The starting design was a 64-residue minibinder of two helices, and it had no reliably predicted way of sitting on its target, a CBS domain protein from Amycolatopsis. All structures and binding changes here were computed for each variant, and none was measured.

Target sequence: MLVKDIAVNVPTVTVADPVAKAVRVMAVARLPGLIVVDNHGRPRIVLPGTQVLRLAVPGSYQEDPALARAVDEDHADRFWQELGDLTVGDCLPRQPVKPVTVPESATLLEAAALMARLHSPLLAVVVRDGTLSGAITLERLLTSLALAGFGD

Starting binder sequence: QAMKDLIDFYRWEIGVMKEVADYLRNYLEKFPGSKEADFYAEVYEAVLDMIESLENHLEAVLNS

In silico complex, binder last:
């Protein structure tokens, strides 16, 4: 069984999209992460859902959760004003990060090994020219392996 | 082994989602009238739904 056999279409975002939209797209679609695409439909980066949610969380909480519990309203208000103007592109690493991708012809076990090794709950499925053709979620991959009976 | 590694990663993902949910709950309890409360409440509900879905799916896989 190949990746193309279980790949699904997922909503994507671009670097120009607001951060709040990216968080909402992920939440509404119940996705474990997001694929950011360029103007040619090629994956730019695959963001784990925890990293997307971190875009909606103040940086001080991300480094020290106990400190975030002491955050006062004025500190939080300044963060949210700044967040309202940010795009996905504003929050990405300045240095290139290779997106987590697999070809359509990969096996499910190859995809599972990659997903586990890279700690990515979402893989971008690409065709030969690098264009996004679908995605594999951790949930769908586990279900497919279990239903195949090969994980007994 | 690949199945075991994915299950371990699935458990870790649930744990991180619960940490995010805890932050959102604490924020909403402390600042219910803030400008961001509606947005955080929407995200919080989605994160809770995602945790529940992940836990139910993991249980189903482990019992199969």
């Amino acid at each position: 069984m190949l990746v193309k056999d279980i790949a699904v279409n997922v909503p994507t975002v671009t670097v120009a999209d607001p951060v709040a939209k990216a968080v909402r797209v992920m939440a509404v679609a119940r996705l474990p992460g997001l694929i950011v695409v360029d103007n040619h439909g090629r994956p730019r980066i695959v963001l784990p859902g925890t990293q997307v949610l971190r875009l909606a969380v103040p940086g001080s909480y991300q480094e020290d959760p106990a400190l975030a519990r002491a955050v006062d309203e004025d500190h939080a208000d300044r963060f949210w004003q700044e967040l309202g103007d940010l795009t996905v592109g504003d929050c990405l690493p300045r240095q290139p990060v290779k997106p987590v991708t697999v070809p359509e012809s990969a096996t499910l076990l190859e995809a599972a090994a990659l997903m586990a090794r890279l700690h990515s709950p979402l893989l971008a499925v690409v065709v030969r020219d690098g264009t996004l053709s679908g995605a594999i979620t951790l949930e769908r991959l586990l279900t497919s392996l279990a239903l195949a009976g090969f994980g007994d | 082994q690949a199945m075991k590694d994915l299950i371990d990663f699935y458990r870790w993902e649930i744990g991180v989602m619960k940490e995010v949910a805890d932050y959102l709950r604490n924020y909403l309890e402390k600042f219910p009238g803030s400008k961001e409360a509606d947005f955080y409440a929407e995200v919080y509900e989605a994160v809770l739904d995602m945790i529940e879905s992940l836990e139910n799916h993991l249980e189903a896989v482990l019992n199969s």

Predicted affinity for the target with threonine in place of the binder's Asp5: about unchanged. The mutation removed a negative charge from the first helix, but neither version settled into a dependable pose, so there were no contacts to compare. Asp5 stayed.

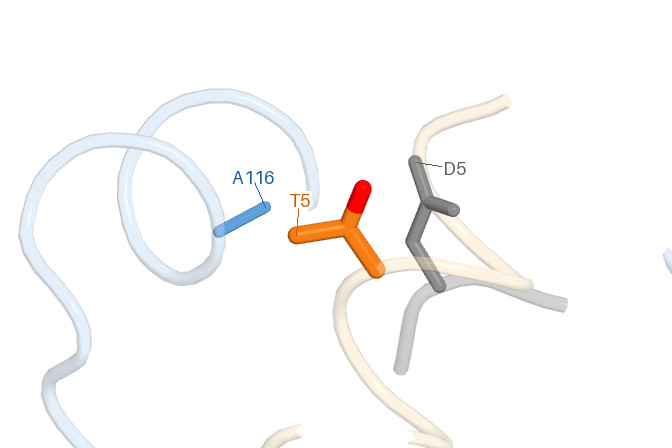
Threonine in place of Asp5 near target Ala116, with the old side chain gray, the new one orange and target residues blue. Only one of the repeated predictions is pictured each time, with dashes for its possible hydrogen bonds; the description keeps to bonds found in a majority of the models.

Bearing glutamine in place of Met17 and arginine in place of Val43, the binder was predicted to bind less strongly than the start. Each helix traded a hydrophobic side chain for a polar or charged one. With both poses uncertain, contacts could not explain the decline, and the mutant was dropped.

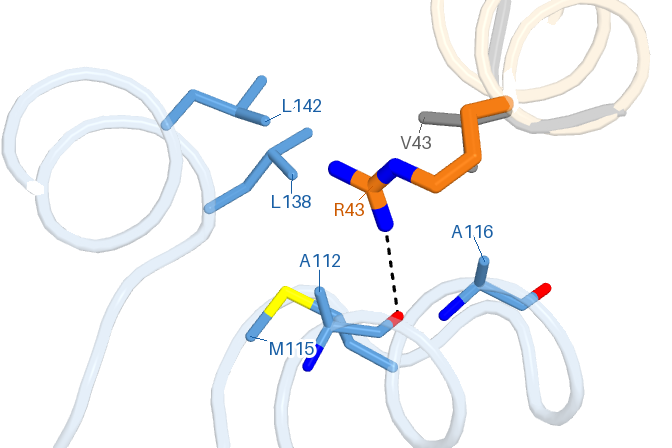
Arginine in place of Val43, with the old binder laid onto the new pose, near target Met115, Leu138 and Leu142.

With tryptophan in place of Tyr40, the prediction showed steady binding. A larger aromatic ring on the second helix left the binder's placement as uncertain as before, and the starting design remained the best design so far.

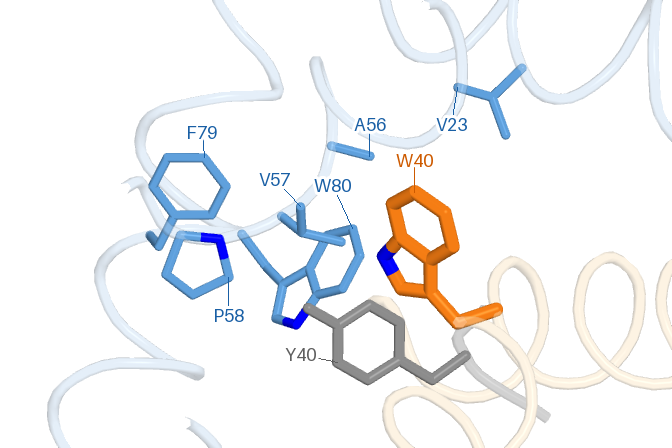
Tryptophan in place of Tyr40, with target Ala56, Val57, Pro58 and Trp80.

Glycine in place of Glu36, together with threonine in place of His57, was a large gain for predicted binding. The binder now took a well-defined pose. On its second helix, Thr57 hydrogen-bonded to target Glu139 and rested against it, while Gly36 only grazed target Trp80. A short side chain with a hydroxyl suits a carboxylate partner, and removing Glu36 may have relieved crowding or repulsion, but the two effects were not separated. Both mutations were carried forward.

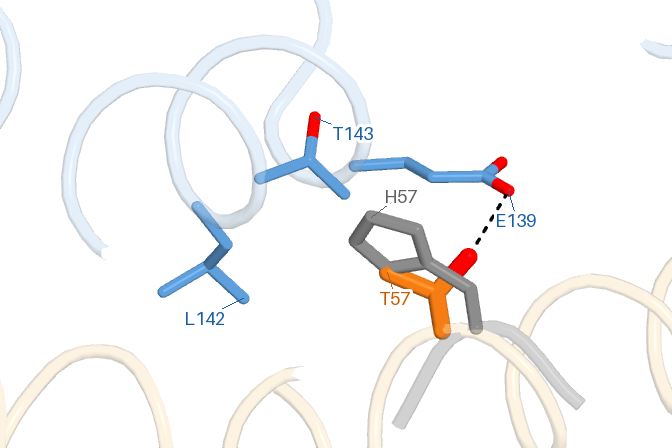
Threonine in place of His57, with target Glu139, Leu142 and Thr143.

Evaluated phenylalanine in place of Ala2 with tyrosine in place of Val43. Predicted verdict: a loss against the best design so far. Phe2 reached target Ala113, where alanine had made no lasting contact. Tyr43 kept valine's contact with target Val23 and added Ala56 and Leu53, hydrogen-bonding to the latter's backbone. However, the binder's Met3 and Val61 both left target Ala146, and its Ala46 left target Arg30. The added bulk may have shifted the helices, and neither mutation was kept.

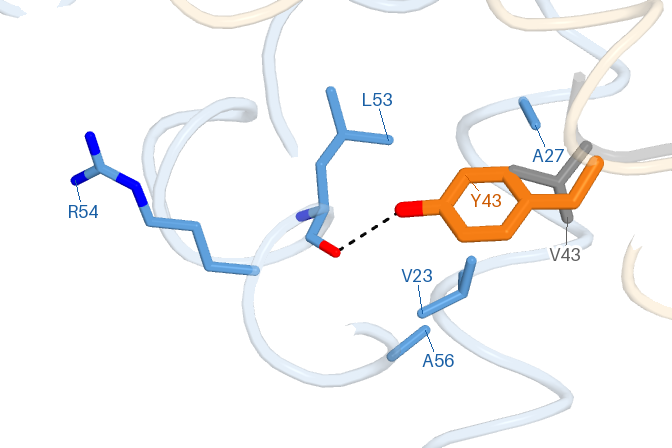
Tyrosine in place of Val43, with target Val23, Leu53 and Ala56.

Computed affinity with threonine in place of Lys30: about the same. Lys30, at the end of the first helix, had hydrogen-bonded to the backbone of target Arg69, whereas the shorter threonine found no consistent partner. That bond was perhaps worth little, or was offset by a new contact between the binder's Met3 and target Phe150. Lys30 stayed.

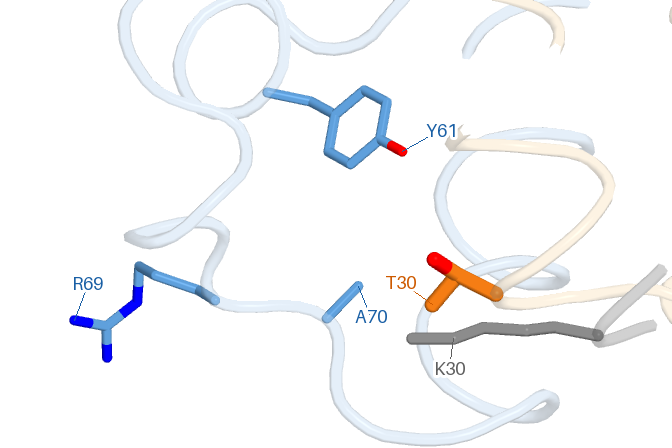
Threonine in place of Lys30, with target Tyr61, Arg69 and Ala70.

Carrying tryptophan in place of Lys35 and tyrosine in place of Asp49, the binder was expected to hold the target less strongly. In the binder's loop, Lys35 had touched target Asp77 and Trp80 and made a backbone hydrogen bond to Asp77; tryptophan kept only the Trp80 contact. On the second helix, Tyr49 still lay against target Arg30 but could not replace aspartate's salt bridge. Losing these polar links plausibly outweighed a new hydrogen bond from the binder's Tyr27 to target Trp80. The mutant was set aside.

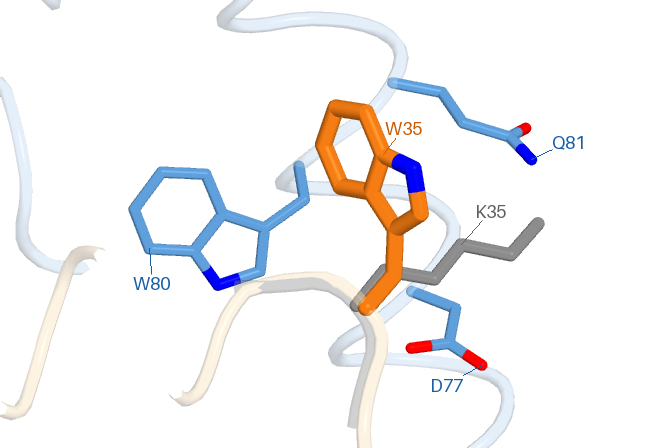
Tryptophan in place of Lys35, with target Asp77, Trp80 and Gln81.

Introducing aspartate in place of Phe39 and isoleucine in place of Val43 gave looser modelled binding. Phe39, on the second helix, had covered a hydrophobic patch formed by target Ala20, Val23 and Trp80. Aspartate kept only Trp80 of the three, though it gained a salt bridge to target Arg24. Ile43 touched target Val23 just as valine had. The missing ring seemed the likelier cause, although it was not tested alone, and both mutations were dropped.

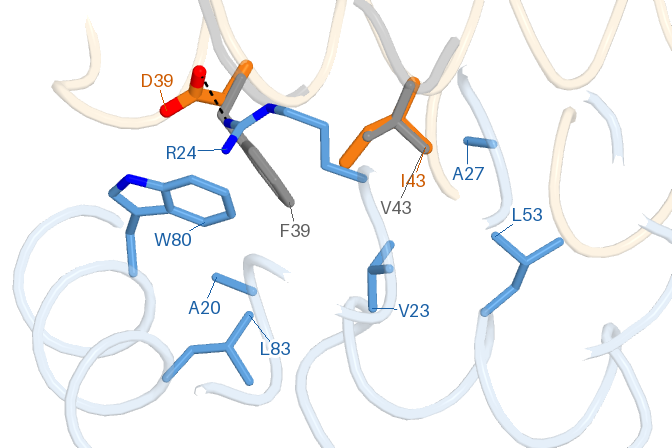
Aspartate in place of Phe39 and isoleucine in place of Val43, with target Ala20, Val23, Arg24 and Trp80.

Aspartate in place of Phe39, this time with serine in place of Thr57, was a large loss for predicted binding. The binder no longer had a trustworthy pose. Serine retains a hydroxyl but lacks threonine's methyl group, which may have helped seat it against target Glu139. Weakening both ends of the second helix at once could explain the result, but each mutation's share was unknown. Phe39 and Thr57 stayed.

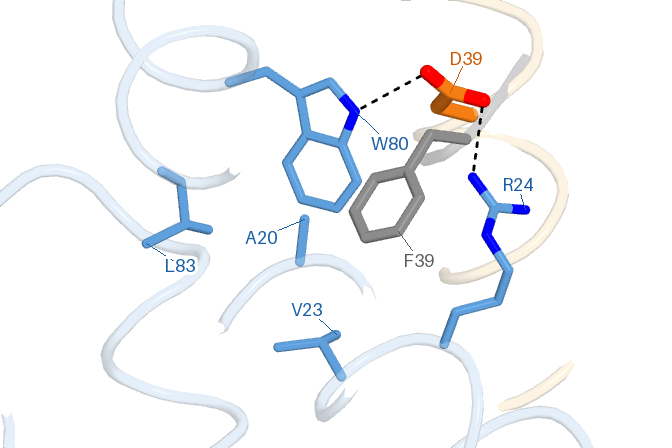
Aspartate in place of Phe39, with target Ala20, Val23, Arg24 and Trp80.

Assessed tryptophan in place of Ala46. Computed verdict: a loss. Midway along the second helix, alanine had fitted against target Ala27 and Arg30. Tryptophan touched target Met26, Ala27 and Leu53 and hydrogen-bonded to the Met26 backbone, but it gave up Arg30, and the binder's Tyr40 lost its packing against target Ala56. The large ring probably disturbed a close fit, and Ala46 was retained.

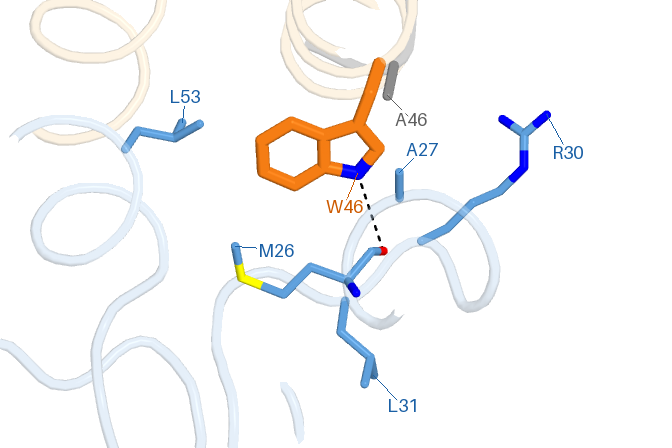
Tryptophan in place of Ala46, with target Met26, Ala27, Arg30 and Leu53.

Expected affinity with glutamine in place of Glu42: essentially unchanged. The glutamate, on the second helix, had formed a salt bridge with target Arg24, while the neutral amide merely brushed target Arg24 and Val28. The bridge apparently added little, as is common when water competes for the charges. Glu42 stayed.

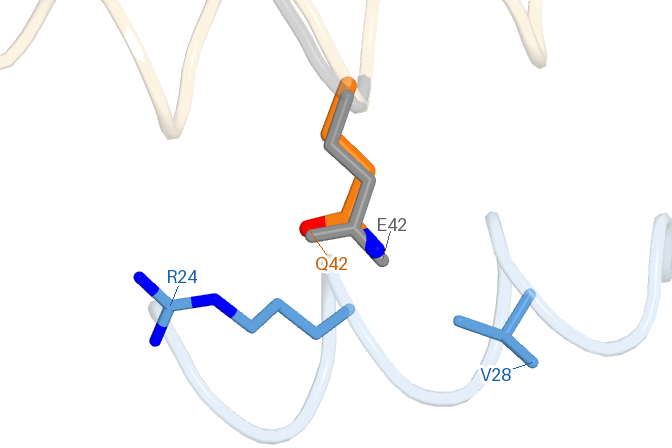
Glutamine in place of Glu42, with target Arg24 and Val28.

With methionine in place of Tyr23, the binder was predicted to bind far more strongly. Tyrosine had lain against target Val57, Pro58 and Tyr61, whereas methionine met target Arg54 and Gln62. Further along the same first helix, Phe9 gained target Met115 and Ala116 and the binder's Glu13 gained target Leu138, though its Leu6 lost target Ala116. A slimmer, flexible side chain may have let the whole helix settle more closely. This mutant became the best design so far.

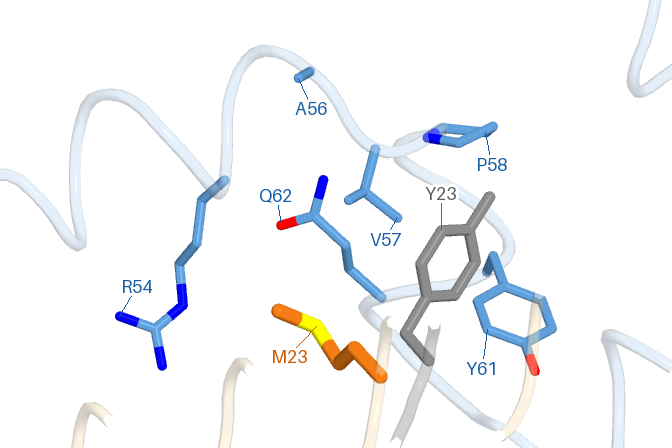
Methionine in place of Tyr23, with target Arg54, Val57, Pro58, Tyr61 and Gln62.

When arginine was introduced in place of Met23, computed binding held about steady. Methionine's packing against target Arg54 and Gln62 disappeared, and the new positive charge sat close to that of Arg54. These contacts did not explain why the mutation was tolerated, though arginine does share methionine's long, flexible shape. Met23 was kept.

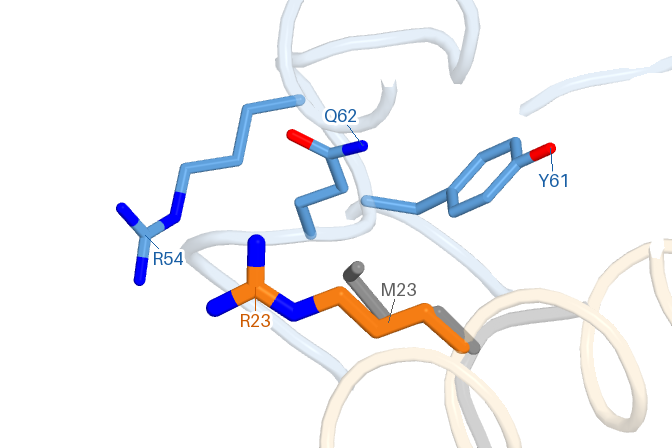
Arginine in place of Met23, with target Arg54, Tyr61 and Gln62.

Arginine in place of Asp5, paired with glutamate in place of Ser53, was a loss for modelled binding. Position 5 only skimmed the target near Ala116 in either form. Ser53, on the second helix, had hydrogen-bonded to target Glu139, and glutamate replaced that bond with two neighboring negative charges. The binder's Phe9, Glu13 and Met50 also lost contacts. Repulsion at Glu139 was a plausible cause, though not isolated, and the pair was discarded.

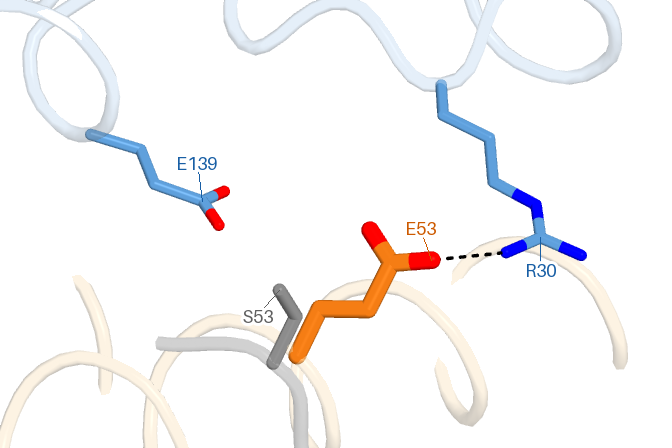
Glutamate in place of Ser53, with target Arg30 and Glu139.

Evaluated glutamate in place of Met17. Predicted verdict: neutral. Both side chains reached from the first helix to rest on target Thr50. Glutamate's methylene groups could presumably supply that modest packing despite the charge at its tip. Met17 stayed.

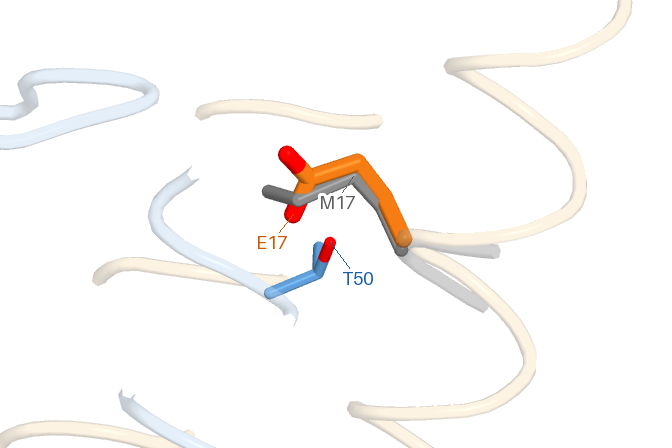
Glutamate in place of Met17, with target Thr50.

Modelled affinity with glutamate in place of Val16: improved. This first-helix position kept its contact with target Thr50 and added a salt bridge to target Arg54, so the gain plausibly came from pairing a charge without giving up packing. Elsewhere, the binder's Tyr40 and Asp49 gained packing against target Pro58 and Arg30, respectively, while its Ser34 lost a backbone hydrogen bond to target Glu73. The mutation was carried forward.

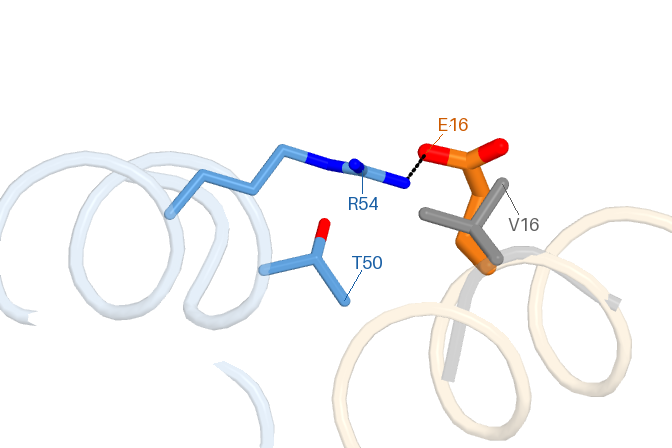
Glutamate in place of Val16, with target Thr50 and Arg54.

Bearing phenylalanine in place of Met23, the binder was predicted to bind far less strongly. In the best design so far, methionine lay against target Arg54 and Val57, but phenylalanine met only target Gln62. The binder's Leu24 and Tyr40 both lost target Val57, and its Trp12 lost target His119. Together with the tyrosine and arginine results, this suggested that a rigid ring fitted here less well than a flexible chain. Met23 was retained.

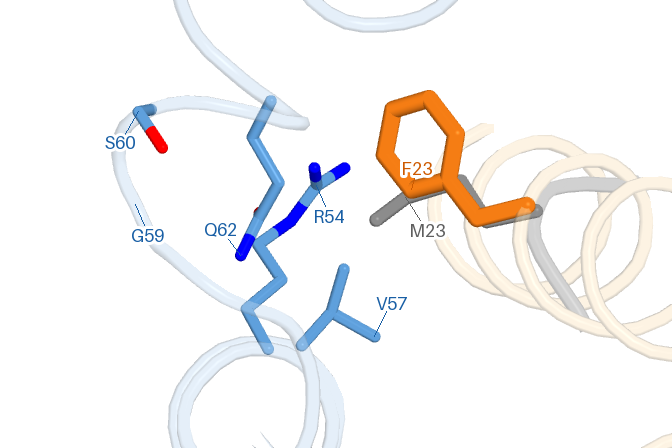
Phenylalanine in place of Met23, with target Arg54, Val57 and Gln62.

Putting methionine in place of Leu6 and glutamate in place of Tyr40 gave much looser predicted binding. Leu6 had nestled among target Ala112, Met115, Leu138, Leu141 and Leu142, and methionine kept all but the last. Tyr40 had spanned target Ala56, Val57, Pro58 and Trp80 and hydrogen-bonded to the Ala56 backbone; glutamate kept only the packing against Ala56. A charge on this largely nonpolar surface looked the costlier change, but the two were not separated. Neither was kept.

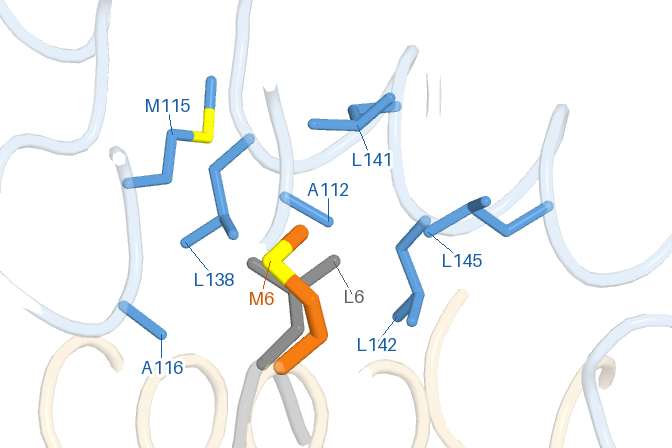
Methionine in place of Leu6, with target Ala112, Met115, Leu138, Leu141 and Leu142.

The best design overall carried glutamate in place of Val16, methionine in place of Tyr23, glycine in place of Glu36 and threonine in place of His57. It had a confidently modelled interface and ranked far above the start in predicted binding.

Final binder sequence: QAMKDLIDFYRWEIGEMKEVADMLRNYLEKFPGSKGADFYAEVYEAVLDMIESLENTLEAVLNS

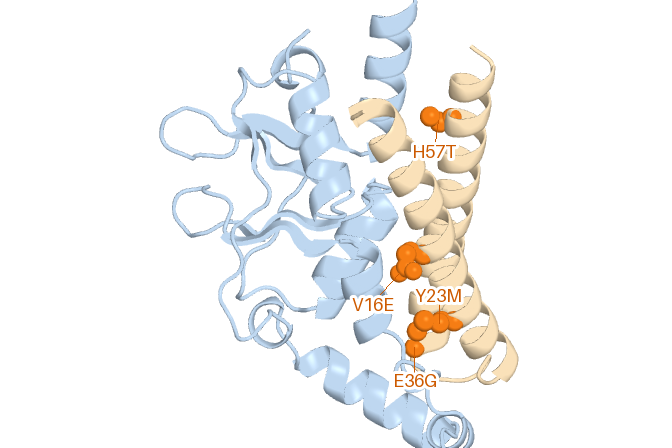
The whole final complex, with the target pale blue, the binder pale orange and the side chains that differ from the start as orange spheres.

The predictions favored a binder that covered two hydrophobic regions of this target. At one, the binder's Met3, Leu6, Phe9 and Tyr10 laid nonpolar and aromatic side chains over the surface around target Met115, Leu138 and Leu142. At the other, the rings of its Phe39 and Tyr40 covered target Val23, Ala56 to Pro58, and Trp80. Support for these anchors came mainly from modelled contacts and paired mutations.

Around them, the favored polar side chains complemented the target's charges: glutamate at binder position 16 for target Arg54, aspartate at 49 for target Arg30, and serine at 53 and threonine at 57 for target Glu139, the threonine having arrived together with glycine at 36. Position 23 did best with a flexible chain such as methionine, while positions 17, 30 and 42 each tolerated a polar replacement.

The predictions disfavored aromatic rings at binder position 23 and tryptophan at 46. Less certainly, because the mutations came in pairs, they also disfavored larger side chains at 43, acids at 39, 40 or 53, and aromatic replacements for Lys35 and Asp49. Bulk that added local contacts tended to lose others across the interface, so small residues at 43 and 46 remained the favored fit.